Student: A lone tyrosine, the only aromatic residue in a site built from helices, marks this face of our target, an HPt domain-containing protein from Pseudoalteromonas.

The target sequence is MFNPNTIQQLKDDVGVDVLTQLMQVFLTESTKLVEQLTAKSVQQSEIERLAHSLKSCARSYGADQLADIAADIENAAKSSPELAIIESKISLLSEVHKKTLNSLPKLN

The starting design, an 87-residue minibinder, is GPTEEELKQAIRNARNEILAILRKAVTKPTAFVPRIQKVGKGLVRYQLELAKGHVPDDKAVHKVLERVAAESIREIDELFDAVMRAR

Folding the sequences together gives this model.
Amino acid sequence: MFNPNTIQQLKDDVGVDVLTQLMQVFLTESTKLVEQLTAKSVQQSEIERLAHSLKSCARSYGADQLADIAADIENAAKSSPELAIIESKISLLSEVHKKTLNSLPKLN
Amino acid sequence: GPTEEELKQAIRNARNEILAILRKAVTKPTAFVPRIQKVGKGLVRYQLELAKGHVPDDKAVHKVLERVAAESIREIDELFDAVMRAR
């Protein structure tokens, strides 16, 4: 679930102690964004912004599958007025996010 | 438990680690510096939330900690801008 080249670049750049903390940062920030995107009350006008934020967050940490789904949601929100299309892409988000978080302990 | 000053310093320690990495970034690939800026600000926010967790009911201390975090983020952004201009 994490791009090994991106993780190695981060480890080389910040060291293992800071990388360990950054994995907790990713867990916290990505979970907040996914919860906002999957909330029953999410406003359609916020979906593009939230998806963009999740894409940027996930890409920065090498969570490329999660970033790709966030990009799909962002593009759907940008180009389509139909909420059902956007919702179908959001429906994949919780599963991919859970798989991504479950792979965090395996990075070391 | 930790003192208010210790909580503030935990946030500043995160800032200091990121500033040290950015100061060395002039010779690094272009994509490195924005990645470090983004993840570094995330680290400061994370340390802010840990610090607030130590004093869950003290809203006055929360505001102080939030100010320290905002100042730390501003310092990271300022150094990021300076490094990008120097490249």

How should I read its mutants?

Tutor: All structures and binding outcomes here come from a model, and none is measured. Every mutation is in the binder, and each mutant is compared with the template, the best design so far.

Student: What does glutamine 47 to tyrosine do, in helix 2?

Tutor: It comes out ahead in the prediction and becomes the template. Gln47 hydrogen-bonds to the target's Gln21, and so does Tyr47. The ring may cover more surface while preserving that bond, but the contacts alone don't explain the gain.

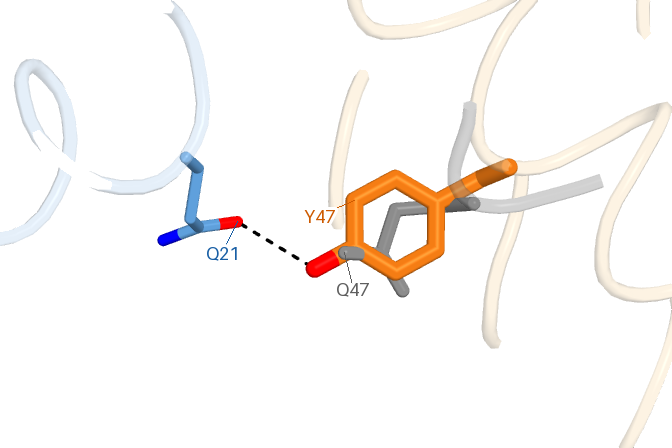
Glutamine 47 to tyrosine beside target Gln21, with the old side chain gray, the new one orange and the target's residues blue. The close-ups each come from a single predicted structure, whose polar contacts are dashed; the discussion ignores those that don't recur across predictions.

Student: And phenylalanine 32 to asparagine, in the loop before helix 2?

Tutor: That mutant is far less likely to bind, by the model. Phe32 hydrogen-bonds through its backbone to the target's Asp13, whereas with Asn32 the binder cannot be placed reliably. Asparagine has the same backbone, so the ring may matter for holding the loop in shape.

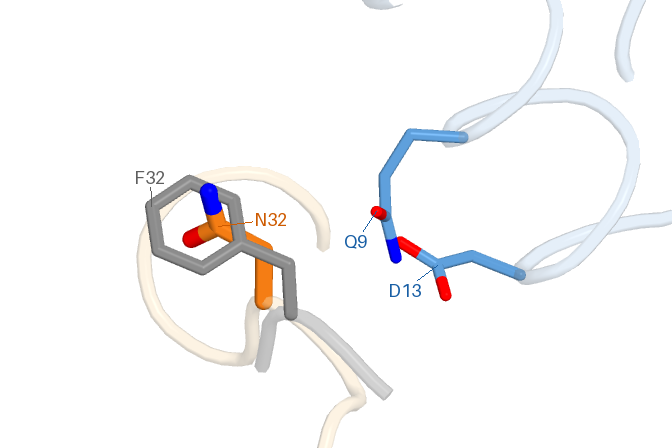
Phenylalanine 32 to asparagine, with target Gln9 and Asp13.

Student: What about leucine 43 to phenylalanine, in helix 2?

Tutor: It is expected to hurt badly. Leu43 rests against the target's Gln21 and Leu22, and the mutant has no dependable bound arrangement. Both side chains are hydrophobic, which suggests that the trouble is the ring's size or shape.

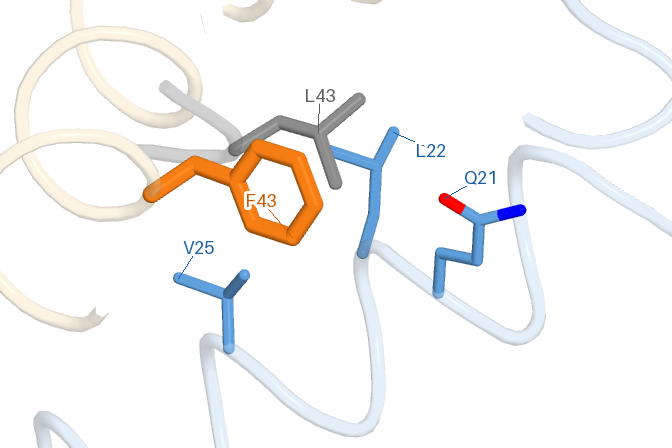
Leucine 43 to phenylalanine, with target Gln21, Leu22 and Val25.

Student: Suppose helix 2 takes both arginine 35 to alanine and tyrosine 46 to glutamine.

Tutor: The pair falls far behind in the prediction. Arg35 lies against the target's Thr6 and Leu10 and hydrogen-bonds to its Ser60 backbone, while Tyr46 covers target Gln24, Val25 and Thr28. With the long arm and the ring gone, the binder's position is uncertain. Either loss could be responsible.

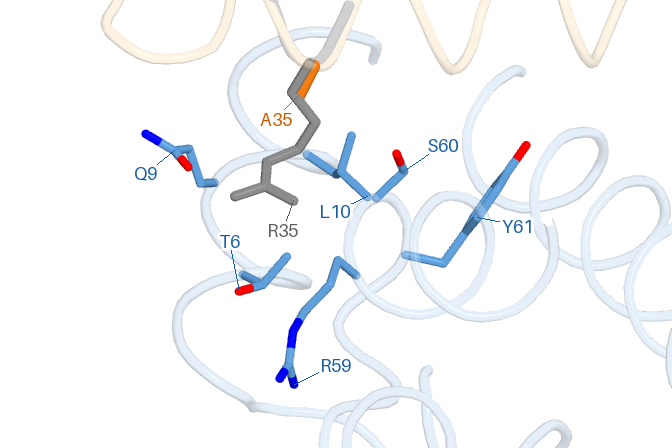
Arginine 35 to alanine, overlaid on the template's pose, with target residues including Thr6, Leu10 and Ser60.

Student: How does phenylalanine 32 to asparagine fare alongside alanine 70 to glutamate, in helix 3?

Tutor: By the model, binding is much less likely. The binder shifts, Asn32 leans on the target's Asp13 without the backbone hydrogen bond, and binder Leu43 loses target Leu22. Position 70 makes no lasting contact in either form. Since Asn32 does poorly alone, it is the likelier cause.

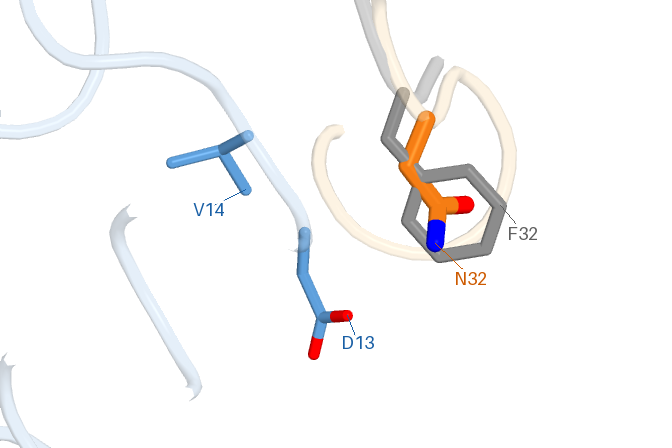
Phenylalanine 32 to asparagine, with the old binder overlaid on the new pose, near target Asp13 and Val14.

Student: What happens with alanine 31 to tyrosine, in the loop, plus arginine 35 to leucine?

Tutor: Together they are expected to hurt a great deal. Ala31 only grazes the target's Asp13, and the model cannot settle where the mutant sits. Leucine cannot replace arginine's side-chain hydrogen bonding, and tyrosine might crowd the loop, but their effects aren't separable.

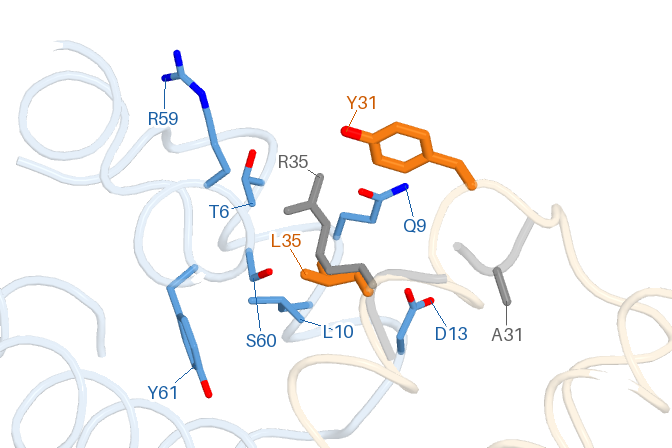
Arginine 35 to leucine and alanine 31 to tyrosine, overlaid on the template's pose, with target residues including Leu10, Asp13 and Ser60.

Student: And tyrosine 46 to tryptophan?

Tutor: It comes out far behind in the prediction. Tyr46's fit against target Gln24, Val25 and Thr28 gives way to an uncertain complex. Being aromatic is apparently not enough, and the patch may suit tyrosine's particular shape.

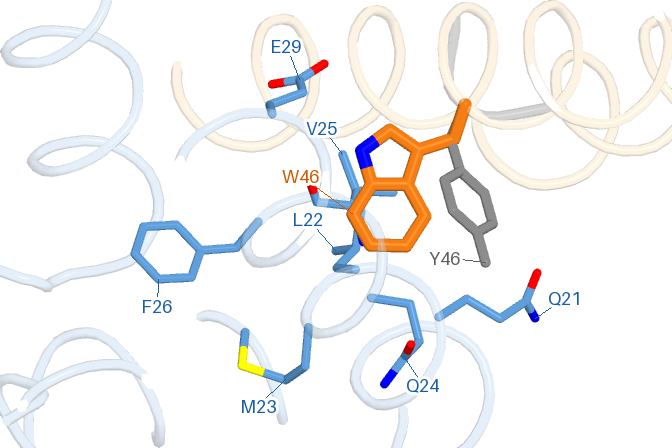
Tyrosine 46 to tryptophan, overlaid on the template's pose, with target residues including Gln24, Val25 and Glu29.

Student: What of alanine 31 to lysine with tyrosine 46 to arginine?

Tutor: The model makes this mutant much less likely to bind. Positive charges might seem suited to the target's Asp13 and Glu29, yet no convincing placement emerges. Losing Tyr46's packing would fit the earlier results there, though Lys31 may contribute.

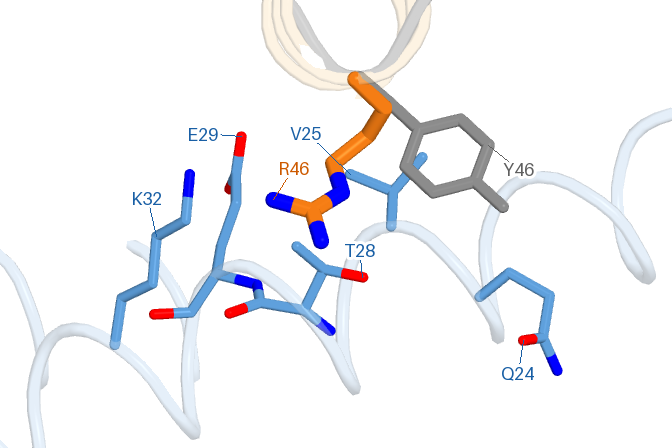
Tyrosine 46 to arginine, overlaid on the template's pose, with target Gln24, Val25, Thr28, Glu29 and Lys32.

Student: How about isoleucine 36 to tyrosine, in helix 2?

Tutor: That is expected to hurt severely. Ile36 sits against the target's Asp13, and with Tyr36 the docking is unreliable. Perhaps the longer ring cannot fit where the compact, branched side chain does.

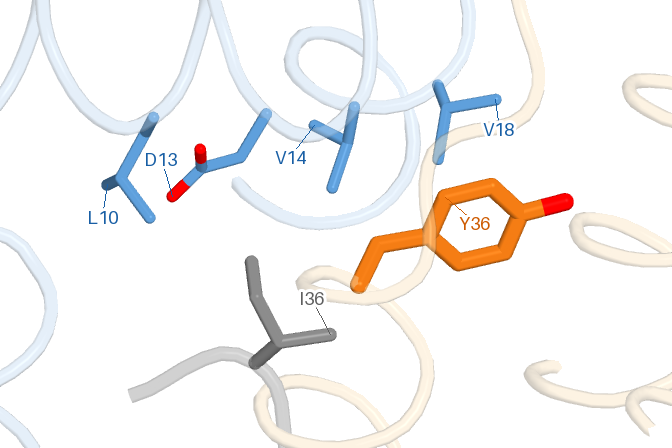
Isoleucine 36 to tyrosine, with target Leu10, Asp13, Val14 and Val18.

Student: What follows from lysine 38 to phenylalanine, in helix 2, with arginine 85 to alanine, in helix 3?

Tutor: This mutant is far more likely to bind, by the model, and both mutations join Tyr47 in the template. Lys38 only brushes the target's Ser56 and Ser60, whereas Phe38 packs against both and against its Cys57. Such small residues plausibly leave room for a flat ring. Neither Arg85 nor Ala85 keeps contact with the target, so Phe38 is the likelier source of the gain, although no mutant isolates it.

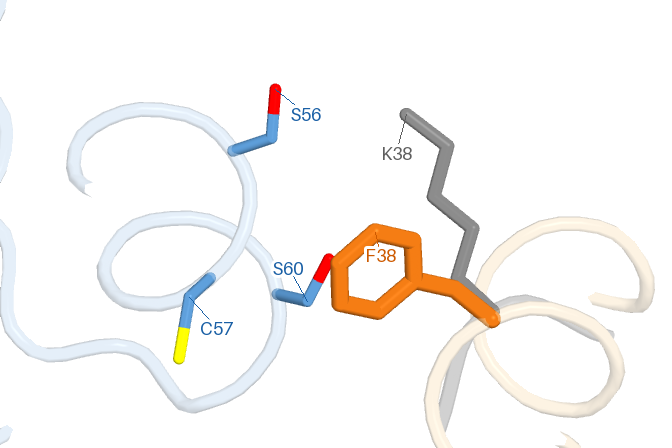
Lysine 38 to phenylalanine, with target Ser56, Cys57 and Ser60.

Student: And glycine 42 to serine, one turn along helix 2?

Tutor: The prediction puts it far behind the new template. Gly42 skims the target's Val25 and Glu29, while Ser42 skims its Val25 and Tyr61, the lone tyrosine. Binder Arg45 also loses its salt bridge to target Glu29. The helices may pass too closely here for even a small side chain.

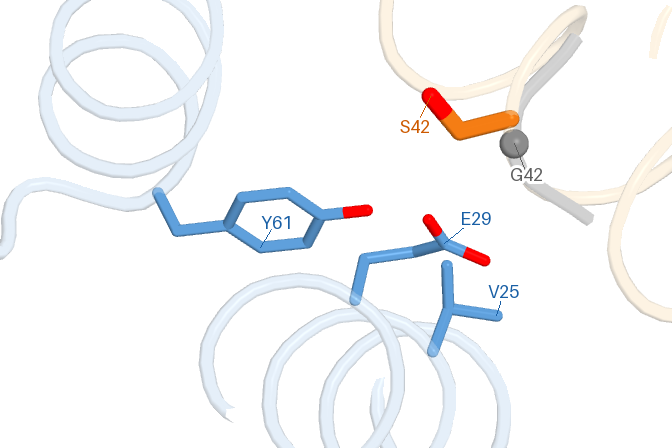
Glycine 42 to serine, with target Val25, Glu29 and Tyr61.

Student: What if glycine 42 to serine comes with a reversal, phenylalanine 38 to lysine?

Tutor: That too is much less likely to bind, by the model. Lys38 hydrogen-bonds to target Ser56 in place of the ring's packing, and Ser42 sits as in the previous mutant. Binder Phe32 gains packing with target Gln9 and Asp13, as does binder Leu43 with target Gln21. However, the loop loses its hydrogen bonds to target Asp12 and Asp13, and binder Ile21 leaves target Val18. Ser42 does poorly alone, so the reversal's share is unclear.

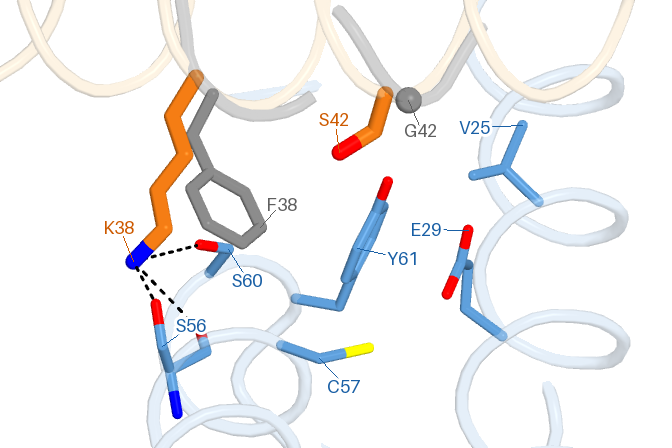
Phenylalanine 38 to lysine and glycine 42 to serine, with target Val25, Glu29, Ser56, Cys57, Ser60 and Tyr61.

Student: What does threonine 30 to glutamine do, in the loop?

Tutor: It comes out behind in the prediction, though less drastically. Thr30 lightly touches the target's Asp13, while Gln30 has no steady partner. Binder Phe32, Val39 and Tyr47 gain packing, but the same loop hydrogen bonds and the Ile21 contact with target Val18 disappear. The new packing apparently doesn't compensate.

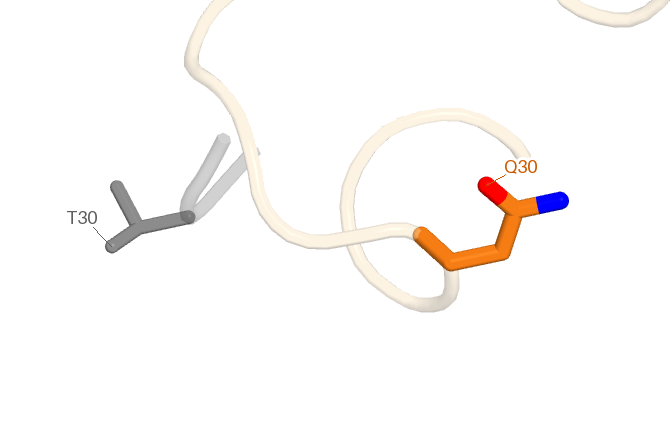
Threonine 30 to glutamine, with the old binder overlaid on the new pose and no target residue close enough to draw.

Student: And lysine 28 to tyrosine, in the loop, with isoleucine 36 to glutamine?

Tutor: They are expected to hurt greatly. Lys28 forms a salt bridge with the target's Asp13 and a hydrogen bond to its Asp12 backbone, whereas the mutant finds no clear seat. Tyrosine removes the charge, and glutamine makes a packing position polar, so either could matter.

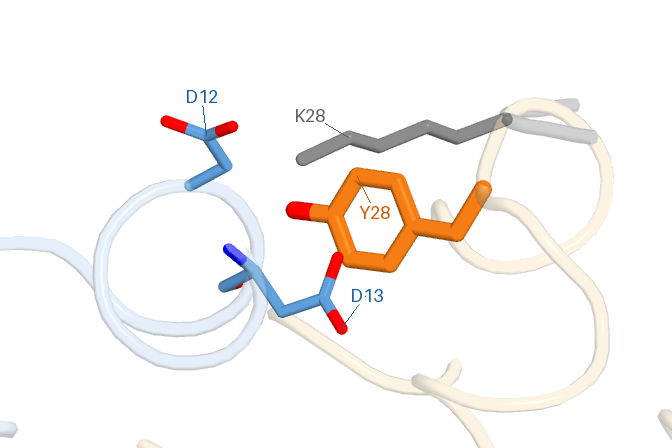
Lysine 28 to tyrosine, overlaid on the template's pose, with target Asp12 and Asp13.

Student: How about lysine 28 to leucine with alanine 31 to serine?

Tutor: Binding becomes far less likely, by the model. The complex is too uncertain to read new contacts from. Leucine cannot pair with the target's Asp13 as lysine does, which again suggests the charge matters, but Ser31 cannot be cleared.

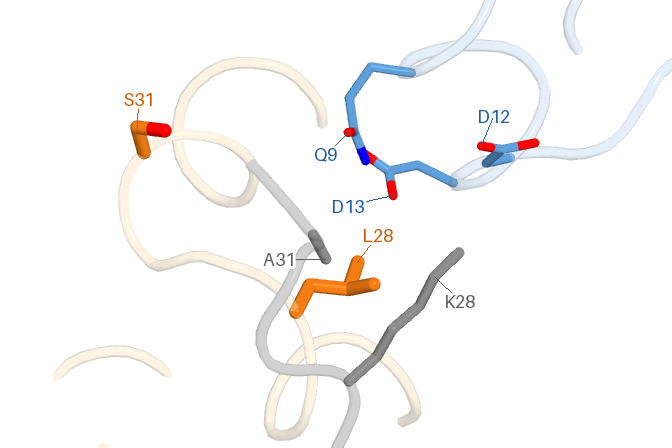
Lysine 28 to leucine and alanine 31 to serine, overlaid on the template's pose, with target Gln9, Asp12 and Asp13.

Student: What about isoleucine 36 to asparagine?

Tutor: It lands far behind in the prediction. Ile36's packing against target Asp13 gives way to an unresolved placement. Taken with the tyrosine and glutamine mutants, this suggests the position needs something both compact and nonpolar.

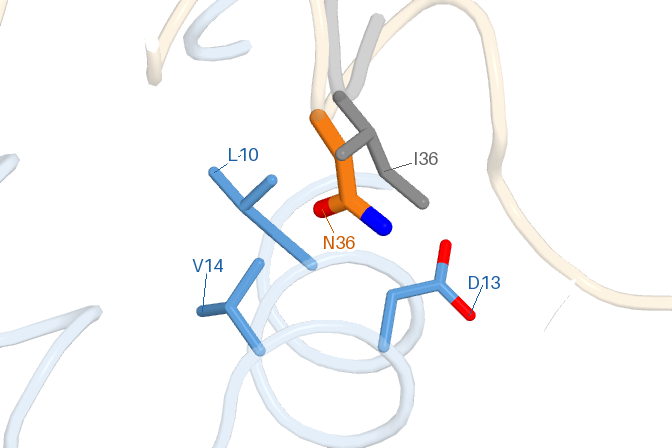
Isoleucine 36 to asparagine, overlaid on the template's pose, with target Leu10, Asp13 and Val14.

Student: Which design is best overall?

Tutor: The one carrying glutamine 47 to tyrosine, lysine 38 to phenylalanine and arginine 85 to alanine. By the model, it is far more likely to bind than the start, and its interface is predicted with confidence.

Its sequence is GPTEEELKQAIRNARNEILAILRKAVTKPTAFVPRIQFVGKGLVRYYLELAKGHVPDDKAVHKVLERVAAESIREIDELFDAVMAAR

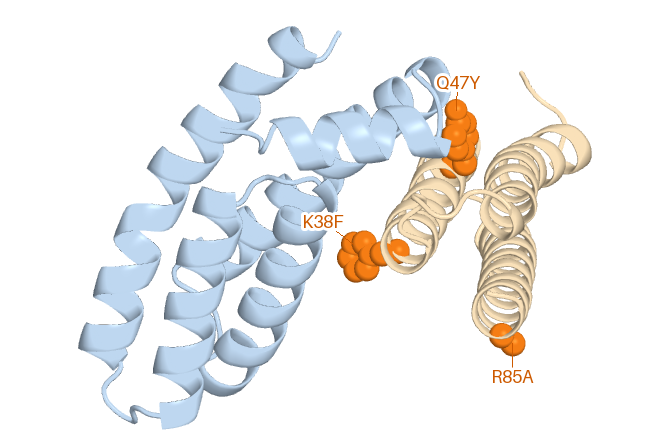
The final complex, with the target pale blue, the binder pale orange and side chains that differ from the start as orange spheres.

Student: So what does this target want from a binder?

Tutor: The predictions favor a closely fitted helix 2. That means a ring at 38 against target Ser56, Cys57 and Ser60, and aliphatic side chains at 36, 39 and 43 against target Asp13, Tyr61 and Leu22. Tyrosine suits 46, over target Val25, and 47, bonded to target Gln21. From helix 1, Ile21 covers target Val14 and Val18.

They also favor polar anchors around that packing: binder Lys28 and the Phe32 backbone to target Asp13, binder Arg35 to the target's Ser60 backbone, and binder Arg45 to target Glu29.

Single mutations argue against bulkier rings at 43 and 46, serine in place of Gly42, tyrosine or asparagine at 36, asparagine at 32 and glutamine at 30. The case for leaving Lys28, Ala31 and Arg35 alone is less certain, because it rests on paired mutations.